The target is the Microcin J25-processing protein McjB C-terminal domain-containing protein from Acidobacteriota.

Target sequence: MGLLVFEAYVRLIAFDLYLRRGSFSALYERVRGCPVRIGVARLGSVERICAAVDLATIWYWKEVLCLQRSAATVCMLRKHGIPAELVIGAQSTPFKAHAWVEADGSVVNDKPYMPTKYTVLDRC

Starting nanobody, numbered sequentially along its chain: EVQLVESGGGLVQPGRSLTLSCAASGFTSDINAWGWYRQAPGKQRELVAAIIEGLFNIADSVKGRFTISRDNAKNSIYLQMNSLRPEDTALYYCAAAAIDGEEEYWGQGTQVTVSS

This is the structural model for those sequences.
């Protein structure tokens, strides 16, 4: 768990920098470029990796945005050999935009009802 | 504070086209999500299109006829409405928000009337 939390923390910093220096498009293309690693020994399951990101978020010095957290989670899952997608959605009433992570067709880092609450704009 | 101003509404004949625009002013640096809504008399407001940068979704009721686009340089979004029908008659609203934002911003609306 400690190694996973450290990796998650580093990834939160990296995506924080993408958002501060770049834009949504820069972050989105970075996530699109994260490959699913093959032939790796898995250190954790989806649950352990998501828990590590949650713990890293608690230790973060400022509020962690859902886009930042979700981008970090997707790339971390992929590095550990787990296919995953970043999902961007918009809610009709009230108008809101949100990001979450799906793996094996399930929401893994947020409430399971996200795809019914939000209209999906894209997956990467 | 963010202010949204819609324009481009009017009276048009069925089958014609109309382009709506929505311009944002104020502290817009963290606005990255936009939507077009419409409200017909006696009906609830409905989302007809949404866009985040180049990612978009169009409601099934207008898919193939309406498109949404964004001009980053002008802090503006557009709704292109083609093949207009009388049932498209409504007050059209622009909305904007940040991803993870707690507040959404709304315009005052622009009337679109499709009639012979």
């Amino acid at each position: 768990m400690g190694l996973l939390v450290f990796e998650a923390y580093v990834r939160l910093i990296a995506f924080d920098l993408y958002l501060r220096r770049g834009s949504f498009s820069a972050l989105y293309e970075r996530v699109r470029g994260c490959p699913v690693r093959i032939g790796v020994a898995r250190l954790g399951s989806v649950e352990r990796i998501c828990a590590a990101v949650d713990l890293a978020t608690i230790w973060y010095w400022k509020e962690v945005l859902c886009l930042q957290r979700s981008a970090a989670t997707v790339c971390m899952l992929r590095k550990h050999g787990i296919p995953a997608e970043l999902v961007i959605g918009a809610q009709s009433t009230p108008f809101k935009a949100h990001a979450w992570v799906e793996a094996d067709g399930s929401v893994v880092n947020d409430k399971p009802y996200m795809p019914t609450k939000y209209t999906v704009l894209d997956r990467c | 504070e963010v202010q949204l101003v819609e324009s481009g509404g009017g009276l048009v004949q069925p089958g014609r086209s109309l382009t709506l625009s929505c311009a944002a002013s104020g502290f817009t640096s963290d606005i990255n999500a936009w939507g077009w809504y419409r409200q017909a008399p006696g009906k609830q407001r409905e989302l007809v299109a949404a866009i985040i940068e180049g990612l978009f979704n169009i409601a099934d009721s207008v898919k193939g006829r309406f498109t949404i686009s964004r001009d980053n340089a002008k802090n503006s979004i557009y709704l292109q409405m083609n093949s207009l029908r009388p049932e498209d008659t409504a007050l059209y609203y622009c909305a904007a928000a940040a991803i993870d934002g707690e507040e959404e911003y709304w315009g005052q609306g622009t009337q679109v009337t499709v009639s012979s």

All structures and binding effects described here are computed predictions, not measurements.

## Candidate 1

Swapping p.Gly35Glu in the binder's CDR1 and p.Asp100Leu in CDR3 gives a large predicted loss. In the starting design, Gly35 grazes target Phe95, while Asp100 hydrogen-bonds to the backbone of target Cys66 and Leu67. Leucine's side chain cannot make those bonds, and glutamate may crowd Phe95, but no reliable pose emerges to show either effect.

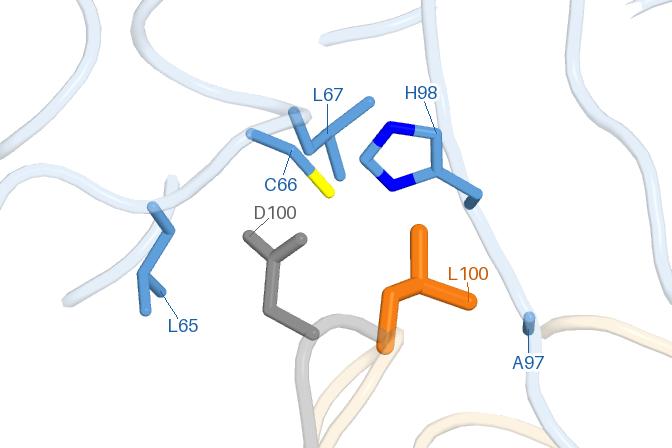
The p.Asp100Leu swap, old side chain gray and new orange, with target Leu65, Cys66, Leu67, Ala97 and His98 in blue. Each close-up shows one of several predicted models, with close polar atoms joined by dashes; the text goes by what most predictions agree on, which may be fewer bonds.

## Candidate 2

With p.Gly35Arg alone, the modelled interaction gets much weaker. The binder cannot be placed with confidence. Glycine has no side chain, so a plausible reading is that the space beside target Phe95 cannot hold a long, charged one.

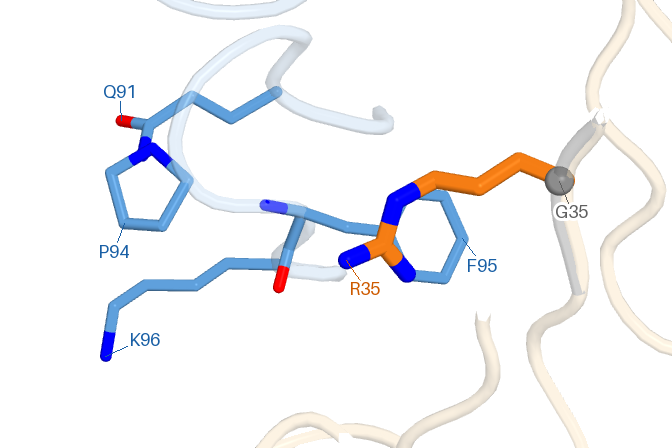
The p.Gly35Arg swap laid onto the earlier pose, with target Gln91, Pro94, Phe95 and Lys96.

## Candidate 3

Pairing p.Ile31Asn in CDR1 with p.Glu53Asp in CDR2 comes out ahead in the prediction. Ile31 has no persistent contact, whereas Asn31 hydrogen-bonds to the backbone of target Phe24. The shorter acid at 53 still rests on Phe24 and adds a hydrogen bond to target Ser25. Elsewhere, binder Glu104 gains contact with target Pro94 and a bond to the Phe95 backbone. Either swap could be responsible, and both enter the parent sequence, the best design so far.

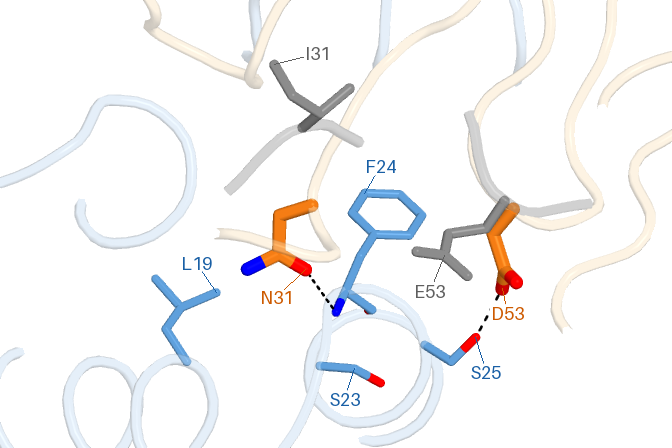
The p.Glu53Asp and p.Ile31Asn swaps with target Leu19, Ser23, Phe24 and Ser25.

## Candidate 4

Together, p.Asn57Trp in CDR2 and p.Asp100Val are expected to reduce affinity. Trp57 keeps the contact with target Thr119 and reaches Leu121. Val100, however, retains only target Leu65, losing hydrogen bonds to Cys66 and Ala97, and binder Ile99 slips off target Leu67. These CDR3 losses may outweigh the added packing.

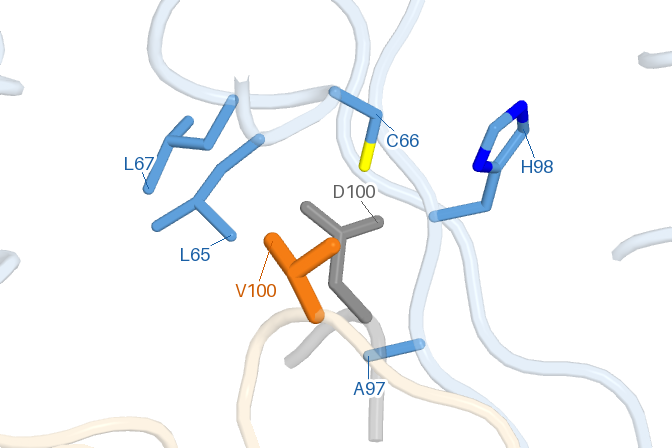
The p.Asp100Val swap with target Leu65, Cys66, Leu67, Ala97 and His98.

## Candidate 5

The CDR3 swap p.Ala97Met is predicted to destabilize the complex greatly. The binder's alanine sits against target Phe95, and methionine yields no trustworthy pose, probably because it overfills a space suited to a methyl group.

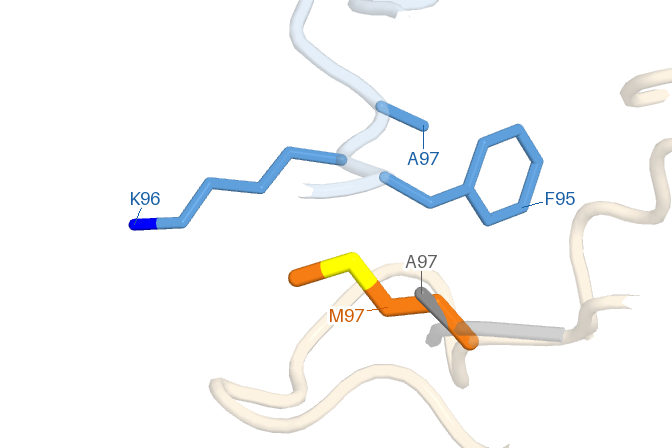
The p.Ala97Met swap laid onto the earlier pose, with target Phe95, Lys96 and Ala97.

## Candidate 6

Combining p.Gly35Trp with p.Ala97Leu comes out far behind in the prediction. Both replace small residues bordering target Phe95, and no dependable complex results. Hydrophobic character apparently cannot make up for extra bulk here.

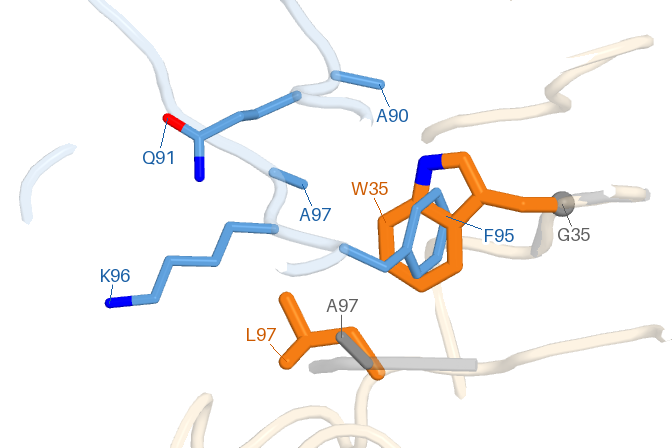
The p.Ala97Leu and p.Gly35Trp swaps laid onto the earlier pose, with target Ala90, Gln91, Phe95, Lys96 and Ala97.

## Candidate 7

On its own, p.Asp100Arg brings a large predicted loss. Aspartate lies against target Leu65 and Cys66 and bonds to the latter's backbone, while the arginine variant has no convincing pose. A short hydrogen-bond acceptor seems to suit this spot better than a long, positively charged donor.

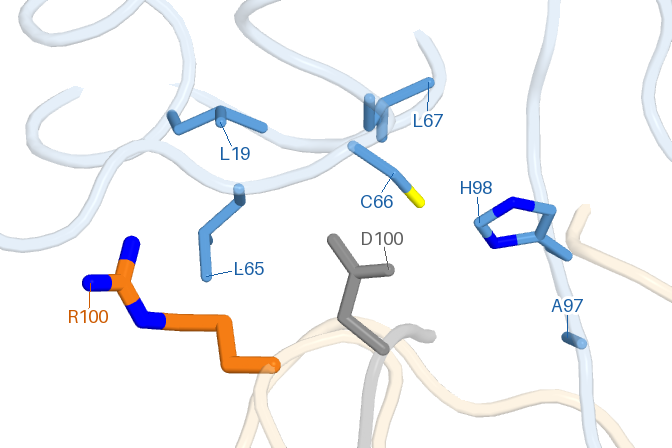
The p.Asp100Arg swap laid onto the earlier pose, with target Leu19, Leu65, Cys66, Leu67, Ala97 and His98.

## Candidate 8

With p.Leu55Phe in CDR2, the modelled interaction gets much stronger. Leucine touches target Phe24, Tyr28 and Asp122; phenylalanine keeps the last two and trades Phe24 for Ile88 and Leu121. The broader ring likely fills this mostly hydrophobic patch better. Binder Ile52 also reaches target Ile88, and binder Asp30 replaces Asn31 in bonding to the target's Phe24 backbone. The parent sequence takes up the swap.

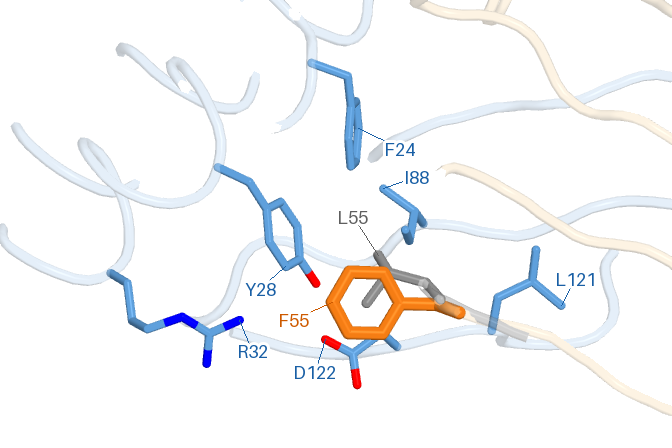
The p.Leu55Phe swap with target Phe24, Tyr28, Arg32, Ile88, Leu121 and Asp122.

## Candidate 9

The swap p.Asn57Pro is expected to reduce affinity sharply. Asparagine leans on target Thr119, and with proline the binding mode becomes uncertain. That modest contact hardly explains so large an effect; proline may instead distort the CDR2 backbone.

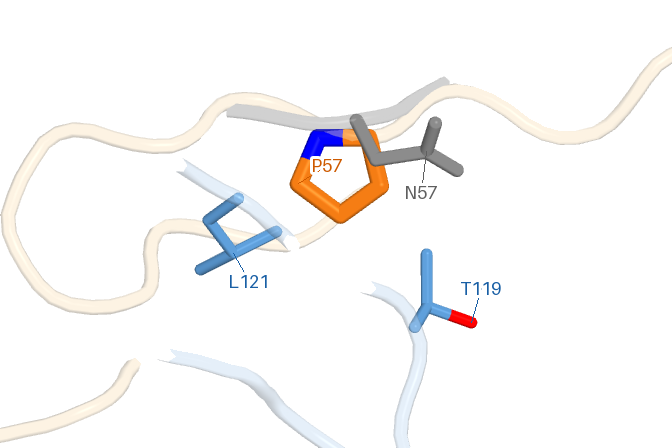
The p.Asn57Pro swap laid onto the earlier pose, with target Thr119 and Leu121.

## Candidate 10

In CDR1, p.Asn31Tyr plus p.Trp34Arg gives a predicted gain. Asn31 only brushes the target in the parent sequence. Tyr31 settles among target Leu19, Gly22, Ser23, Phe24, Leu27 and Leu67, and hydrogen-bonds to the backbone of Tyr18 and Ser23. A ring tipped with a hydroxyl suits such a mix of nonpolar side chains and exposed backbone. Binder position 34 merely skims target Phe95 before and after, so tyrosine is the likelier contributor, though it is not tested alone. Both swaps are carried forward.

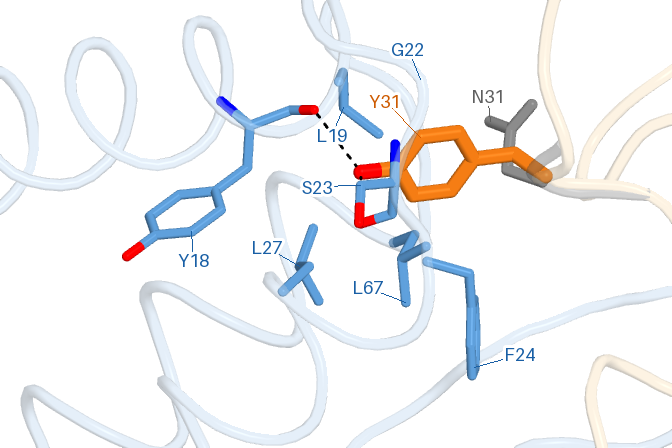
The p.Asn31Tyr swap with target Tyr18, Leu19, Gly22, Ser23, Phe24, Leu27 and Leu67.

## Candidate 11

The pair p.Tyr31Trp and p.Ala95Phe is predicted to destabilize the complex severely. No reliable pose remains. Tryptophan is larger than tyrosine and lacks its hydroxyl, while a ring at CDR3 position 95 may collide with the target's own Phe95, which the alanine touches. Either could account for the loss.

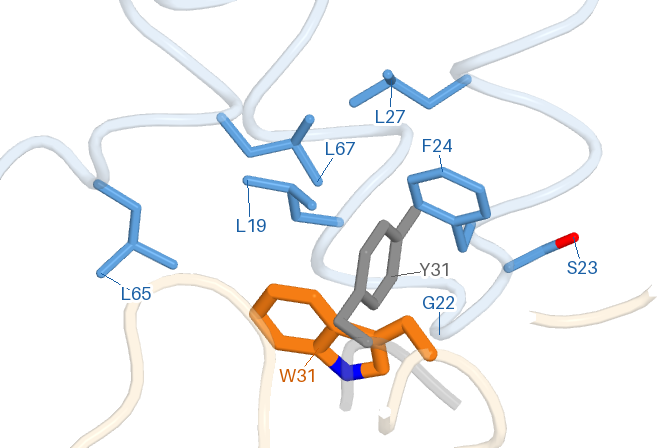
The p.Tyr31Trp swap with target Leu19, Gly22, Ser23, Phe24, Leu27, Leu65 and Leu67.

## Candidate 12

A large predicted loss follows p.Gly35Gln with p.Ile99Met. In the parent sequence, CDR3's Ile99 nestles against target Phe24, Leu67 and Ala97; the variant cannot be confidently positioned. Flexible methionine may fit less well, but adding a side chain at binder position 35 could be enough to explain the result.

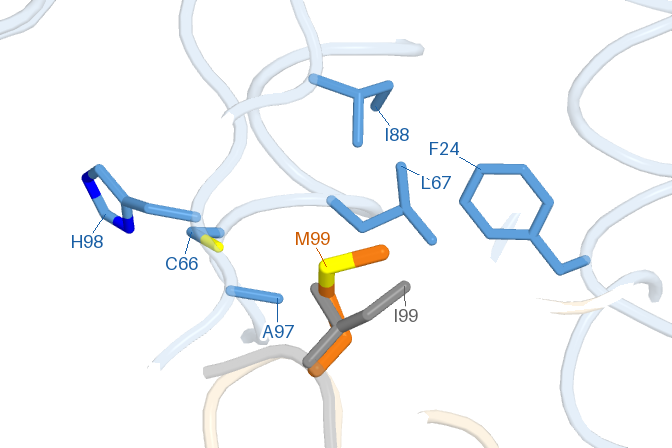
The p.Ile99Met swap with target Phe24, Cys66, Leu67, Ile88, Ala97 and His98.

## Candidate 13

With p.Ala95Trp and p.Ala96Leu in CDR3, the candidate comes out far behind in the prediction. Binder Ala95 contacts target Phe95, which Ala96 scarcely reaches. Enlarging both leaves no credible pose, again suggesting crowding around that ring.

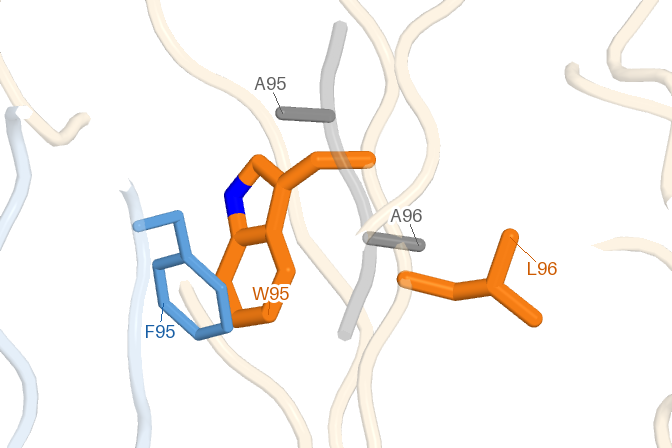
The p.Ala95Trp and p.Ala96Leu swaps with target Phe95.

## Candidate 14

The CDR3 swap p.Glu104Thr leaves predicted binding about the same. Threonine preserves the hydrogen bond to the backbone of target Phe95 and lies against that residue instead of Pro94. The exchange looks even, suggesting that the charge is dispensable. The parent sequence keeps Glu104.

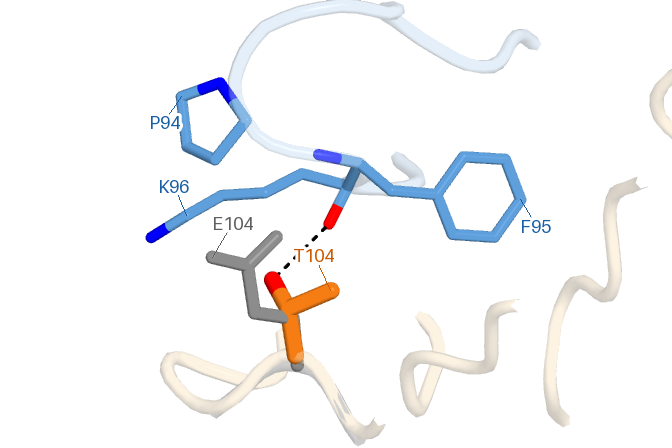
The p.Glu104Thr swap with target Pro94, Phe95 and Lys96.

## Candidate 15

After p.Phe55Gly and p.Asn57Ser, the modelled interaction gets weaker. Phe55 now covers target Phe24, Tyr28, Ile88, Leu121 and Asp122, whereas glycine only grazes the last two. Serine loosens the contact with target Thr119. New backbone bonds, from binder Asp30 to target Gly22 and binder Phe56 to target Leu121, apparently do not repay the lost packing.

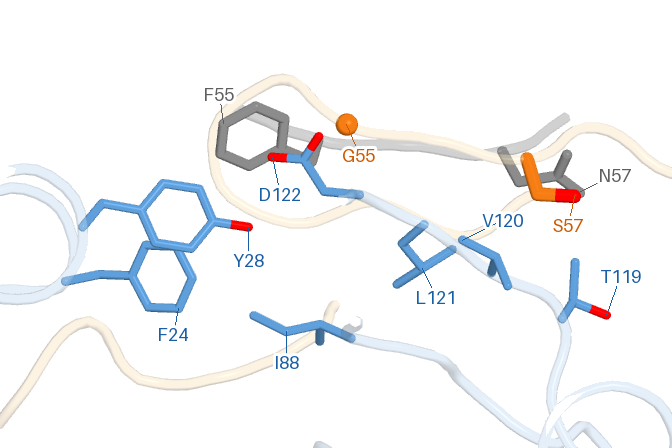
The p.Phe55Gly and p.Asn57Ser swaps with target Phe24, Tyr28, Ile88, Thr119, Val120, Leu121 and Asp122.

## Candidate 16

Introducing p.Ile52Val in CDR2 with p.Asp100Pro is expected to reduce affinity greatly. The resulting pose is unreliable. Valine shortens a side chain that meets target Phe24, Ile88 and Leu121. Proline lacks both the carboxylate and the backbone NH of Asp100, probably disrupting its bonds to target Cys66 and Ala97. The two effects cannot be separated.

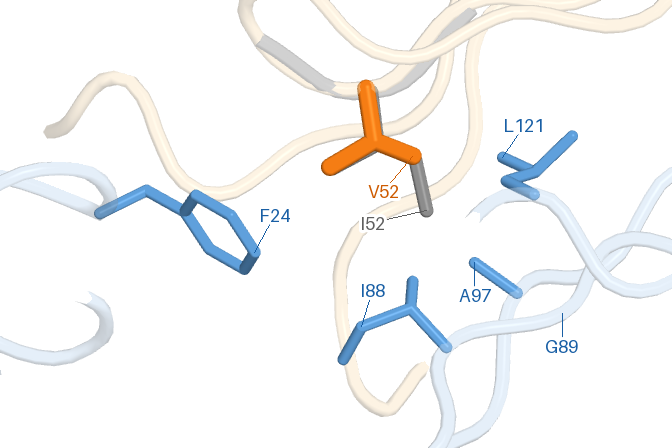
The p.Ile52Val swap with target Phe24, Ile88, Gly89, Ala97 and Leu121.

## Candidate 17

The swaps p.Tyr31Leu and p.Phe55Leu produce a large predicted loss. Leu31 holds none of tyrosine's contacts steadily, and neighboring Asp30 lets go of target Ser23 and Phe24. Leu55 keeps most of the ring's partners but loses target Leu121. Both swaps plausibly contribute, and a regained bond from binder Asp53 to target Ser25 does not compensate.

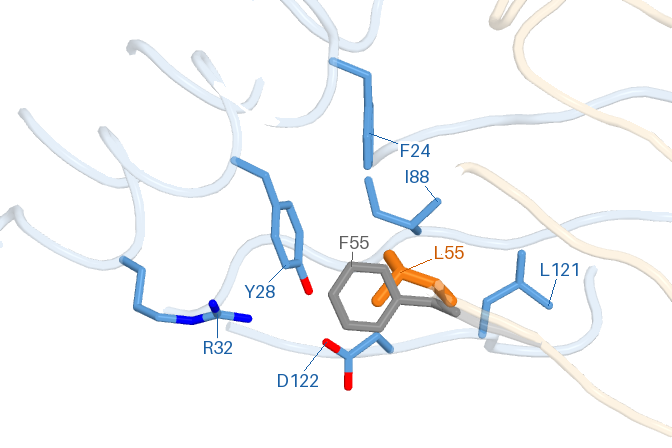
The p.Phe55Leu swap with target Phe24, Tyr28, Arg32, Ile88, Leu121 and Asp122.

## Final design

Candidate 10 is the best overall and comes out far ahead of the start in the prediction, with a confidently modelled interface. It carries p.Ile31Tyr, p.Trp34Arg, p.Glu53Asp and p.Leu55Phe.

Final sequence: EVQLVESGGGLVQPGRSLTLSCAASGFTSDYNARGWYRQAPGKQRELVAAIIDGFFNIADSVKGRFTISRDNAKNSIYLQMNSLRPEDTALYYCAAAAIDGEEEYWGQGTQVTVSS

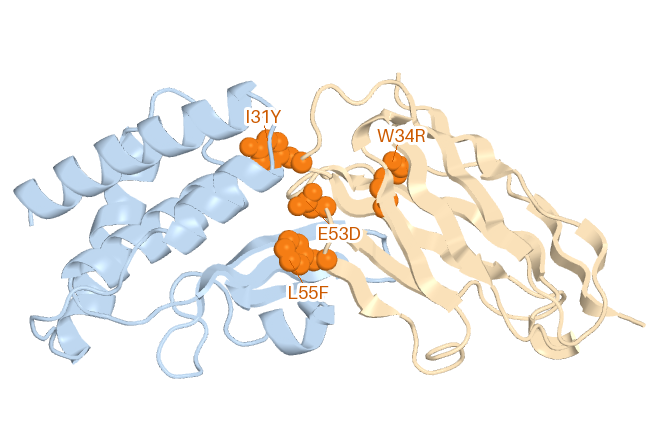
The whole final complex, target pale blue and binder pale orange, with side chains that differ from the start as orange spheres.

## What the target wants

The predictions favor two aromatic anchors on the binder. Tyrosine at 31 packs around target Phe24 and bonds to nearby backbone, while phenylalanine at 55 covers target Tyr28, Ile88 and Leu121. Binder Ile52 and Ile99 add hydrophobic packing, and Asp100 supplies a short acceptor for the backbone of target Cys66.

Around target Phe95, the predictions favor leaving room, with binder Gly35, Ala95 and Ala97 kept small. Framework Tyr37 also touches that ring and bonds to the backbone of target Ser92, though it is never varied. Binder position 104 accepts glutamate or threonine.

The changes to avoid are bulk at binder positions 35, 95 or 97, proline at 57, replacement of Asp100, and loss of either aromatic anchor. The evidence for positions 31, 52, 95 and 99 comes only from paired swaps and is less certain.